The target is ribonuclease P protein subunit p14, isoform X2, from Scomber.

Target sequence: MKSDNKKDEPAVFKRVVSKNASPYNYMKVSLVLEDESTRLTAIELKQFIITGLKSLYGEVGAALSFDLLKYDEDTLTAFLRVSSRGLVKLWSSLTLLGFYQNQACAFRVLQVSPFLLALTGNSRDLQLD

Starting minibinder: DIEYETYEGEYKGIKFRIPVPIEDEDDDEDVEGFIELRLPDGEVIVIAAAMSEPGSDEYELFDLNLDEYVFKGSKEEVIDKMIELVNQYLNQ

Predicted structure:
């Protein structure tokens, strides 16, 4: 079987030095629903969070940029990234969301850190932590 | 303000960035760099991250797909490894 991978080229990287006045914060959260069989896609989860931001902060809240970096649909556990200036708004909105499609729910904020690696579950059995 | 040494580009519609904080000799804070990919639909994926503790010249690189530490070395060595990981991801 022929392959055309002969044209594979390495990605070209450009080095840029820049300042970042608004570093990120990361949140590990889980969504708990009254019906534990309910699942949300990543898109549905992100949209649900946006409705909370809009409800609490209006169109300014809806414009808050955040990223859904990792999401487990089976446990409804997500890693969110937001600018440090947006952390309180995002956190407040998660805390106040209490209903999803007419069922009771709550977000549990499990960890907050300026470092993404603080949210990963490292095993103590590796003895390098 | 934190200054970043960022390696960036675009390949097959995927934008990639490897922002690594520039350390100050008097800085005693943790530093973290990561591989960030922005997909055409605007979604952001982080495939690996590396962190150095205060007072250490050594970075540890964590692969988020494997959920384990995969490399340890100097800043320059870790950046080279991150570039390798981007190329591997983009050429799968």
């Amino acid at each position: 079987m022929k392959s055309d991978n002969k044209k594979d080229e390495p990605a070209v990287f450009k080095r840029v030095v820049s300042k970042n006045a608004s570093p990120y914060n990361y949140m590990k959260v889980s969504l708990v629903l009254e019906d534990e069989s309910t699942r949300l896609t990543a898109i549905e989860l992100k949209q649900f969070i946006i409705t909370g931001l809009k409800s609490l902060y209006g169109e300014v809240g809806a414009a808050l940029s955040f990223d859904l970096l990792k999401y487990d649909e089976d446990t409804l556990t997500a890693f969110l990234r937001v600018s440090s200036r947006g952390l309180v708004k995002l956190w407040s909105s998660l805390t106040l969301l209490g209903f999803y499609q007419n069922q009771a729910c709550a977000f549990r904020v499990l960890q907050v850190s300026p470092f993404l690696l603080a949210l990963t579950g490292n095993s103590r059995d590796l003895q390098l932590d | 303000d934190i200054e970043y040494e960022t390696y960036e580009g675009e390949y097959k519609g995927i934008k990639f960035r490897i922002p690594v904080p520039i350390e100050d000799e008097d800085d005693d804070e943790d530093v973290e760099g990561f591989i960030e990919l922005r997909l055409p639909d605007g979604e952001v994926i982080v495939i690996a991250a590396a962190m150095s503790e205060p007072g250490s010249d050594e970075y540890e690189l964590f692969d988020l797909n494997l959920d384990e530490y995969v490399f340890k070395g100097s800043k320059e060595e870790v950046i080279d490894k991150m570039i390798e990981l981007v190329n591997q991801y983009l050429n799968q």

All structures and binding outcomes here are computed predictions, not measurements.

What do the binder substitutions E5->F/D30->R do to the starting design? Predicted affinity decreases. Originally, E5 forms a salt bridge with target R15, and D30 rests against target F115. The mutant cannot be placed reliably, so its contacts are unknown. Phenylalanine cannot keep the salt bridge, but either substitution could be responsible. The starting design remains the running best.

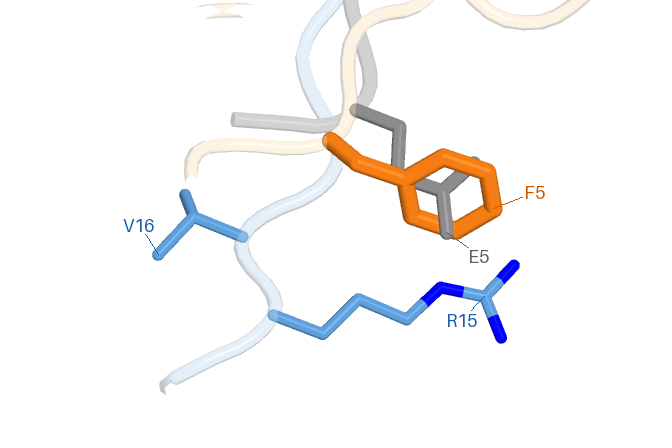
E5->F is shown with target R15 and V16, with the old side chain in gray, the new one in orange and target residues in blue. These views use one predicted model apiece and draw its polar contacts as dashes; a bond that most other predictions lack is treated as absent in the text.

How does Y59->W fare? It is predicted to be helpful and becomes the running best. Neither aromatic side chain, on the binder's fifth strand, keeps in touch with the target. Elsewhere, binder Y7 leaves target F13 and binder R17 nears the like-charged target R81. These contacts do not explain the gain.

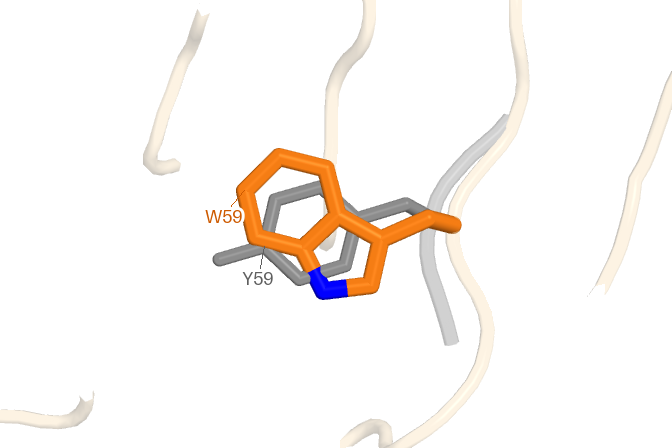
Y59->W is shown with no target residue close enough to draw.

What happens with E8->K/L90->Y? This mutant is expected to be a much weaker binder and is dropped. On the binder's first strand, K8 keeps the backbone hydrogen bond to target K14 but loses glutamate's contact with target V16. In the binder's helix, L90 grazes target A11, whereas Y90 makes no lasting contact. A positive charge may suit this lysine- and arginine-rich target strand poorly, though its effect is not isolated.

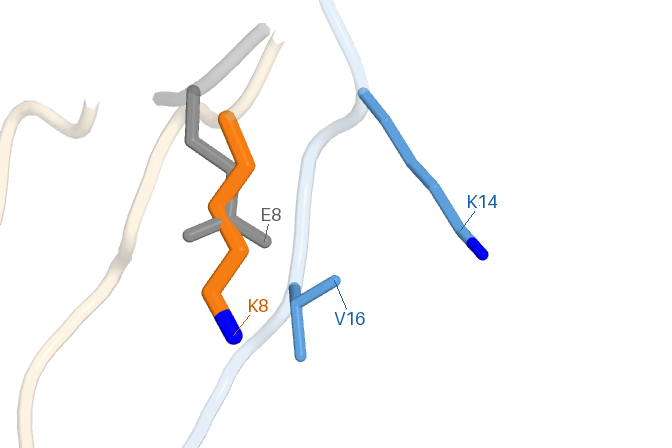
E8->K is shown with target K14 and V16.

What about E3->D/I18->M? The pair is predicted to be harmful, so the running best stands. Binder D3 lies against target K19 as E3 does, and M18, on the second strand, meets target F13 more fully than I18. Binder E8 loses target V16, but the contacts offer no clear cause.

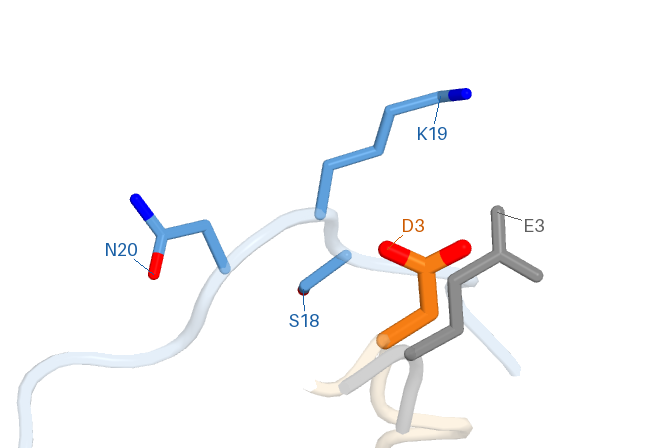
E3->D is shown with target S18, K19 and N20.

What follows from E5->M/I83->F? Predicted affinity decreases sharply, and neither is kept. Binder M5 touches target R15 and V17 but cannot form glutamate's salt bridge. In the helix, F83 loses the contact I83 has with target F13, and binder F16 also leaves that ring. The lost charge pair and the disturbed hydrophobic cluster could both contribute.

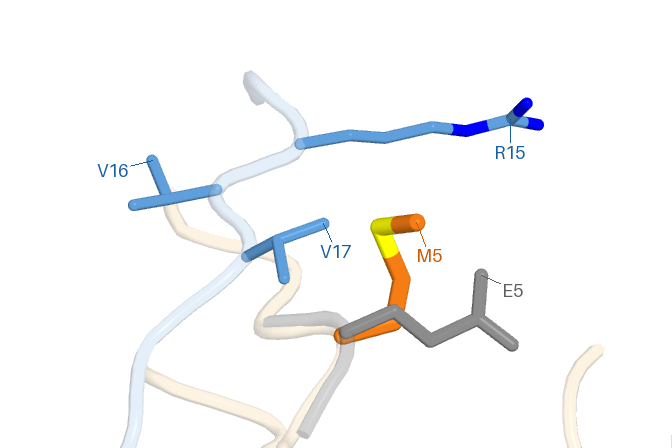
E5->M is shown with target R15, V16 and V17.

How does Y11->L/F34->H compare? It is expected to be a much stronger binder and becomes the running best. Binder Y11 hydrogen-bonds to the backbone of target K7 and E9, while L11 lies against target P10. On the third strand, H34 trades phenylalanine's contact with target Y24 for target Y26 and L116.

The binder also repositions, its first strand sliding by one residue: Y4 pairs with target V17, and E5 bridges to target K14 instead of R15. The smaller side chains may allow a closer fit, but neither earns the credit alone.

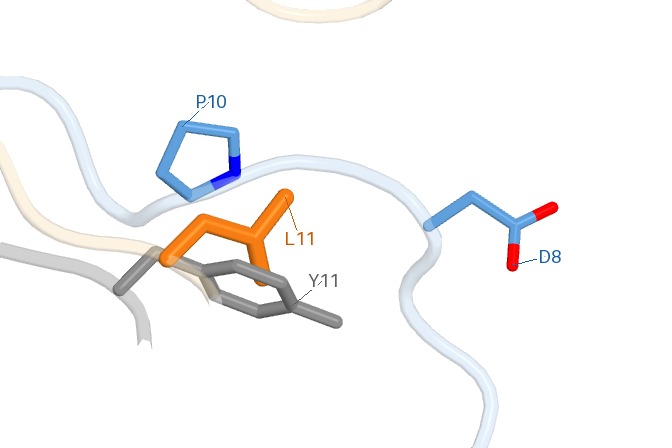
Y11->L is shown with target D8 and P10, the old binder laid onto the new pose.

What is the effect of H34->W/E53->L? It is predicted to be highly damaging and is set aside. Binder W34 gives up target Y26 and L116 for Y24, and the binder moves. In a loop, L53 brushes target R124 and D125, where E53 has no stable partner. Both phenylalanine and tryptophan at position 34 meet target Y24, suggesting that larger rings fit poorly in histidine's place.

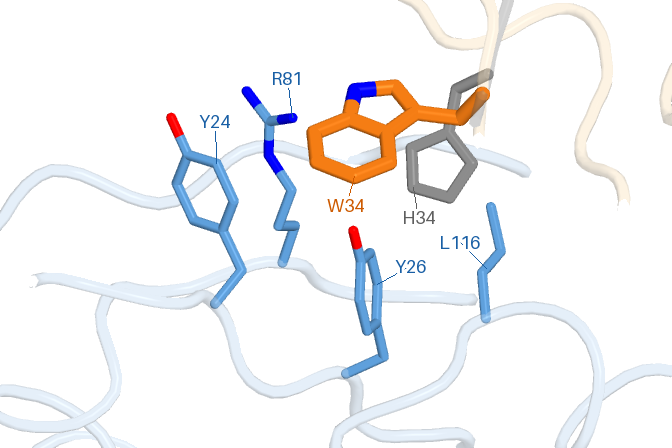
H34->W is shown with target Y24, Y26, R81 and L116.

What does V44->D do? Predicted affinity decreases greatly, so valine stays. On the binder's fourth strand, V44 lightly touches target D67, L68, L69 and R81. Aspartate gains a salt bridge with target R81 but sits near the negative target D67. Repulsion and the cost of shielding a charge from water probably outweigh the new bridge.

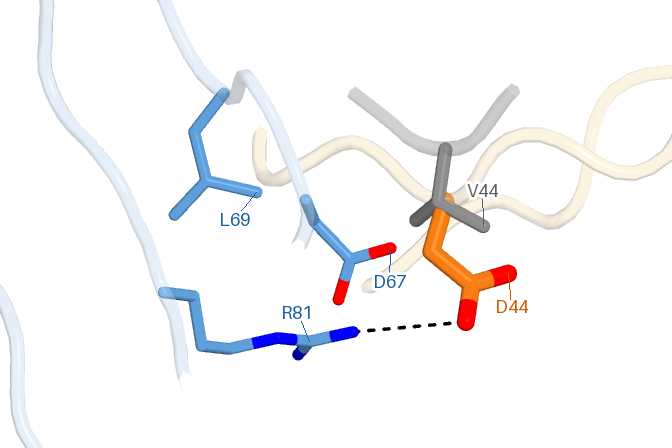
V44->D is shown with target D67, L69 and R81.

And E3->L? It is predicted to be harmless, with no advantage, and is not adopted. Binder E3 only skims target V17 and S18, while L3 rests against target K19. Binder E5 switches back to target R15, which suggests that the first strand's exact alignment matters little by itself.

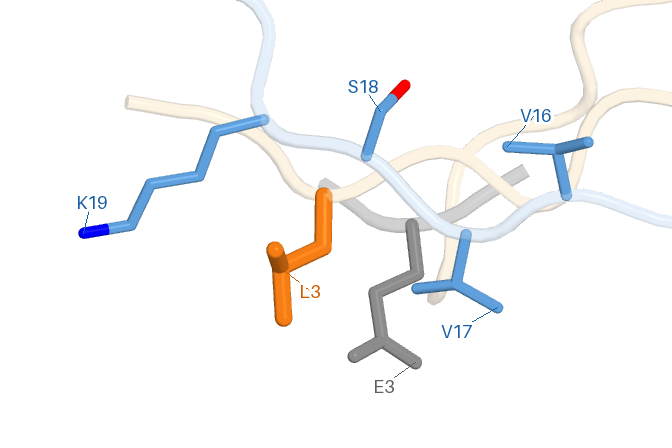
E3->L is shown with target V16, V17, S18 and K19.

Where does E29->N/L64->M lead? Predicted affinity is essentially unchanged, and the running best stays. Both are binder loop positions, and neither residue at 29 engages the target. M64 retains leucine's contact with target K70, adds a backbone hydrogen bond to it, and exchanges target F79 for L116. Either hydrophobic side chain seems to serve.

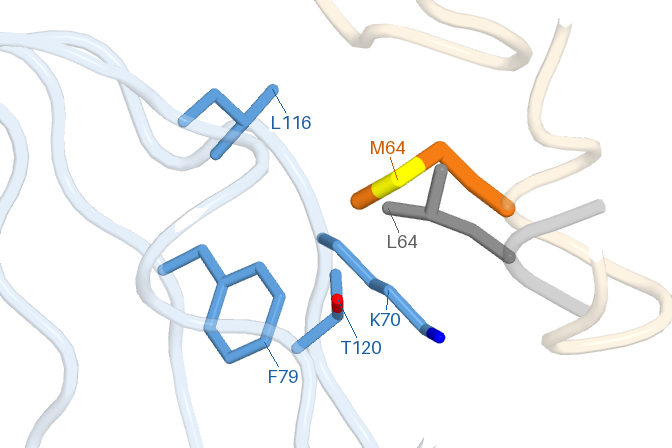
L64->M is shown with target K70, F79, L116 and T120.

How does E5->R/Y7->L turn out? The pair is expected to hurt badly and is discarded. Binder E5's salt bridge with target K14 disappears, and R5 lies beside the equally positive target R15. As the strand realigns, binder L7 meets target F13 and R15 in place of tyrosine's V12 and K14. Every replacement of E5 tried accompanies a predicted loss, hinting that its charge matters, although each has a companion substitution.

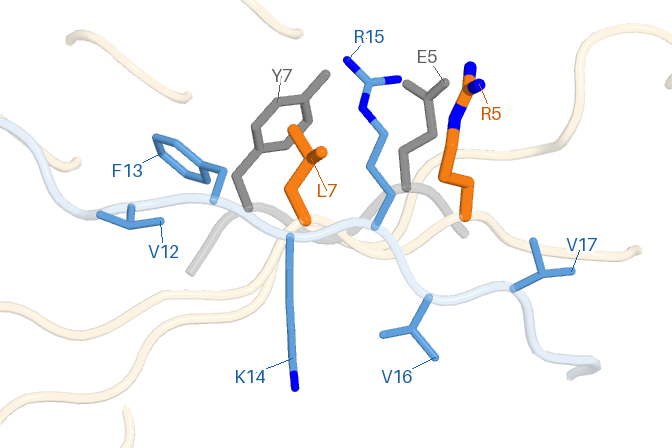
E5->R/Y7->L is shown with target V12, F13, K14, R15, V16 and V17.

What comes of E8->L/V46->L? Predicted affinity decreases steeply, and both are rejected. Binder L8 keeps the backbone bond to target F13 but forfeits glutamate's salt bridge with target R15. On the fourth strand, L46 still touches target L69 and L116, yet loses valine's backbone hydrogen bond to L69. Binder H34 also leaves target Y26. Lost charge pairing or crowding by leucine could be responsible.

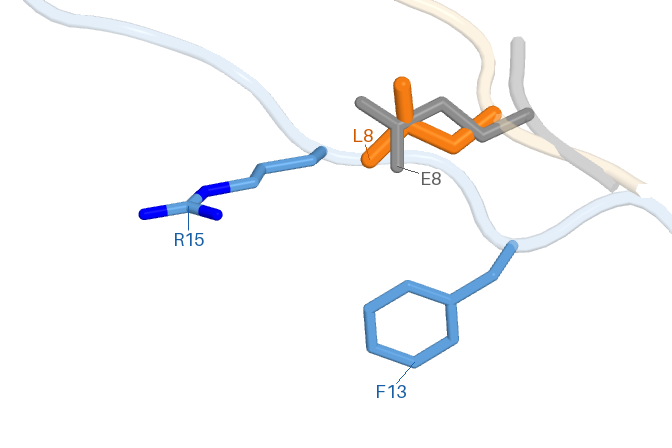
E8->L is shown with target F13 and R15.

What happens with E10->T/A49->Y? It is predicted to be severely damaging and goes no further. In the running best, E10 just reaches target P10 and A11, and A49 sits against target L117. Tyrosine may be too bulky there, but the mutant has no trustworthy placement from which to judge.

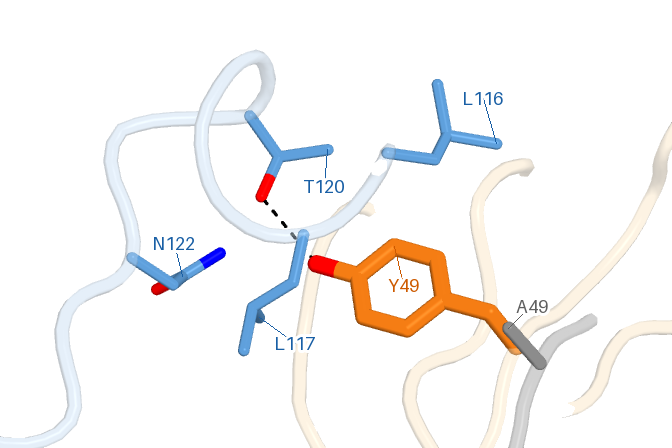
A49->Y is shown with target L116, L117, T120 and N122.

What about F16->R/V44->I? This mutant is expected to be a far weaker binder, leaving the running best in place. Binder F16 lies against target P10, whereas R16 finds no lasting partner. Binder I44 settles against target D67, which valine only grazes, and the binder changes position. A charge may be unwelcome at hydrophobic position 16, though isoleucine's share is unknown.

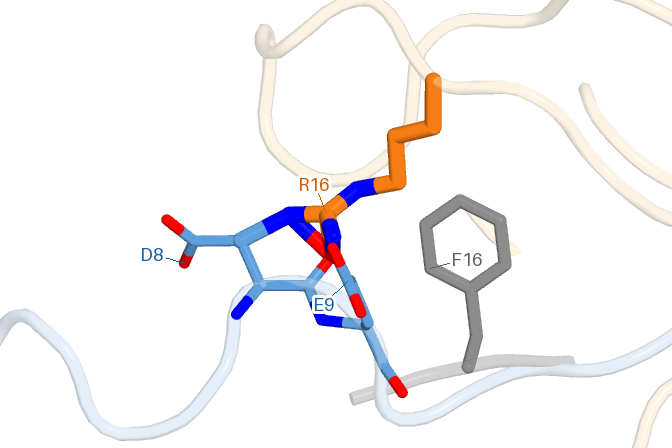
F16->R is shown with target D8 and E9, the old binder laid onto the new pose.

How does D30->E/Y69->I fare? It is predicted to be harmful and is not kept. The longer binder E30 retains only a faint version of aspartate's contact with target F115. On the sixth strand, I69 loses tyrosine's light touch on target L117. Loosening the hold on this target patch may explain the decline.

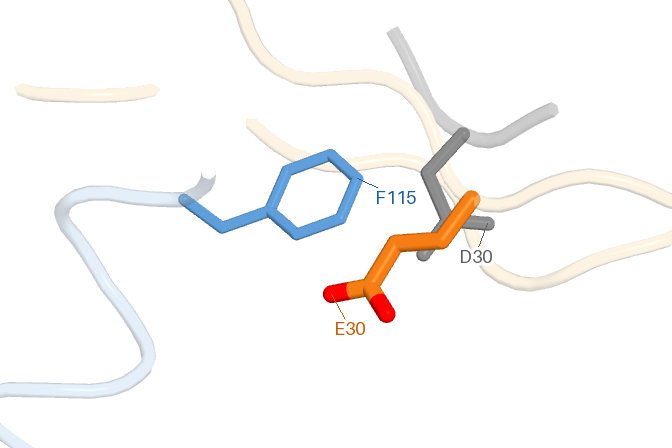
D30->E is shown with target F115.

What does F16->I/E43->M do? It is expected to help and becomes the running best. Binder I16 contacts target F13 instead of phenylalanine's partner, P10. On the fourth strand, M43 surrenders glutamate's salt bridge with target K46 but nestles against target A42, K46 and L68. The first strand regains its original alignment. Broader hydrophobic contact plausibly repays the lost bridge, though the two effects cannot be separated.

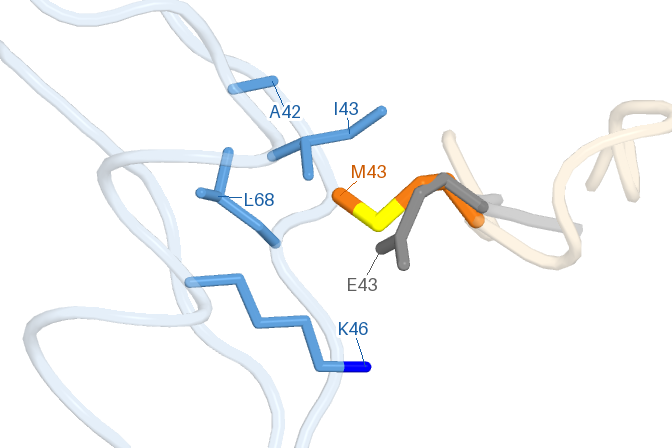
E43->M is shown with target A42, I43, K46 and L68.

The best design overall carries Y11->L/F16->I/F34->H/E43->M/Y59->W. It is expected to be a much stronger binder than the start, and its interface is confidently modelled.

Final sequence: DIEYETYEGELKGIKIRIPVPIEDEDDDEDVEGHIELRLPDGMVIVIAAAMSEPGSDEWELFDLNLDEYVFKGSKEEVIDKMIELVNQYLNQ

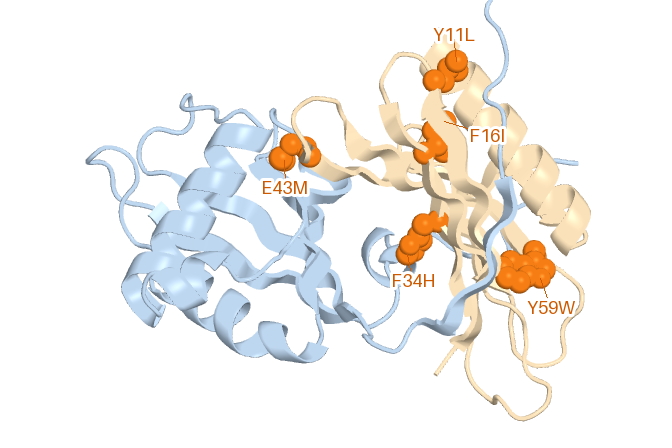
The whole final complex shows the target in pale blue, the binder in pale orange and side chains that differ from the start as orange spheres.

For this target, the predictions favor a binder strand that pairs backbone to backbone with target K14 through N20, with glutamates at binder positions 5 and 8 to meet target R15 and K14. They favor hydrophobic side chains around target F13, supplied by binder Y7, I16, I18, I83 and V86, with L11 beside target A11.

Along the rest of the interface, they favor compact residues: binder H34 against target Y26 and L116, V46 bonded to the backbone of target L69, and A49 against target L117. Binder M43 covers target A42, K46 and L68, while binder D30 and E36 pair with target R124 and R81, and binder E32 hydrogen-bonds to the backbone of target L116 and L117. Tryptophan is preferred at binder position 59 for unclear reasons, and positions 3, 29 and 64 tolerate the conservative or surface changes tested in the neutral mutants.

The clearest thing to avoid is a negative charge at binder position 44, beside target D67. Less certainly, since these substitutions come in pairs, the predictions disfavor removing the glutamates at binder positions 5 and 8, placing a charge at 16, or adding bulk at 34, 46, 49 and 83.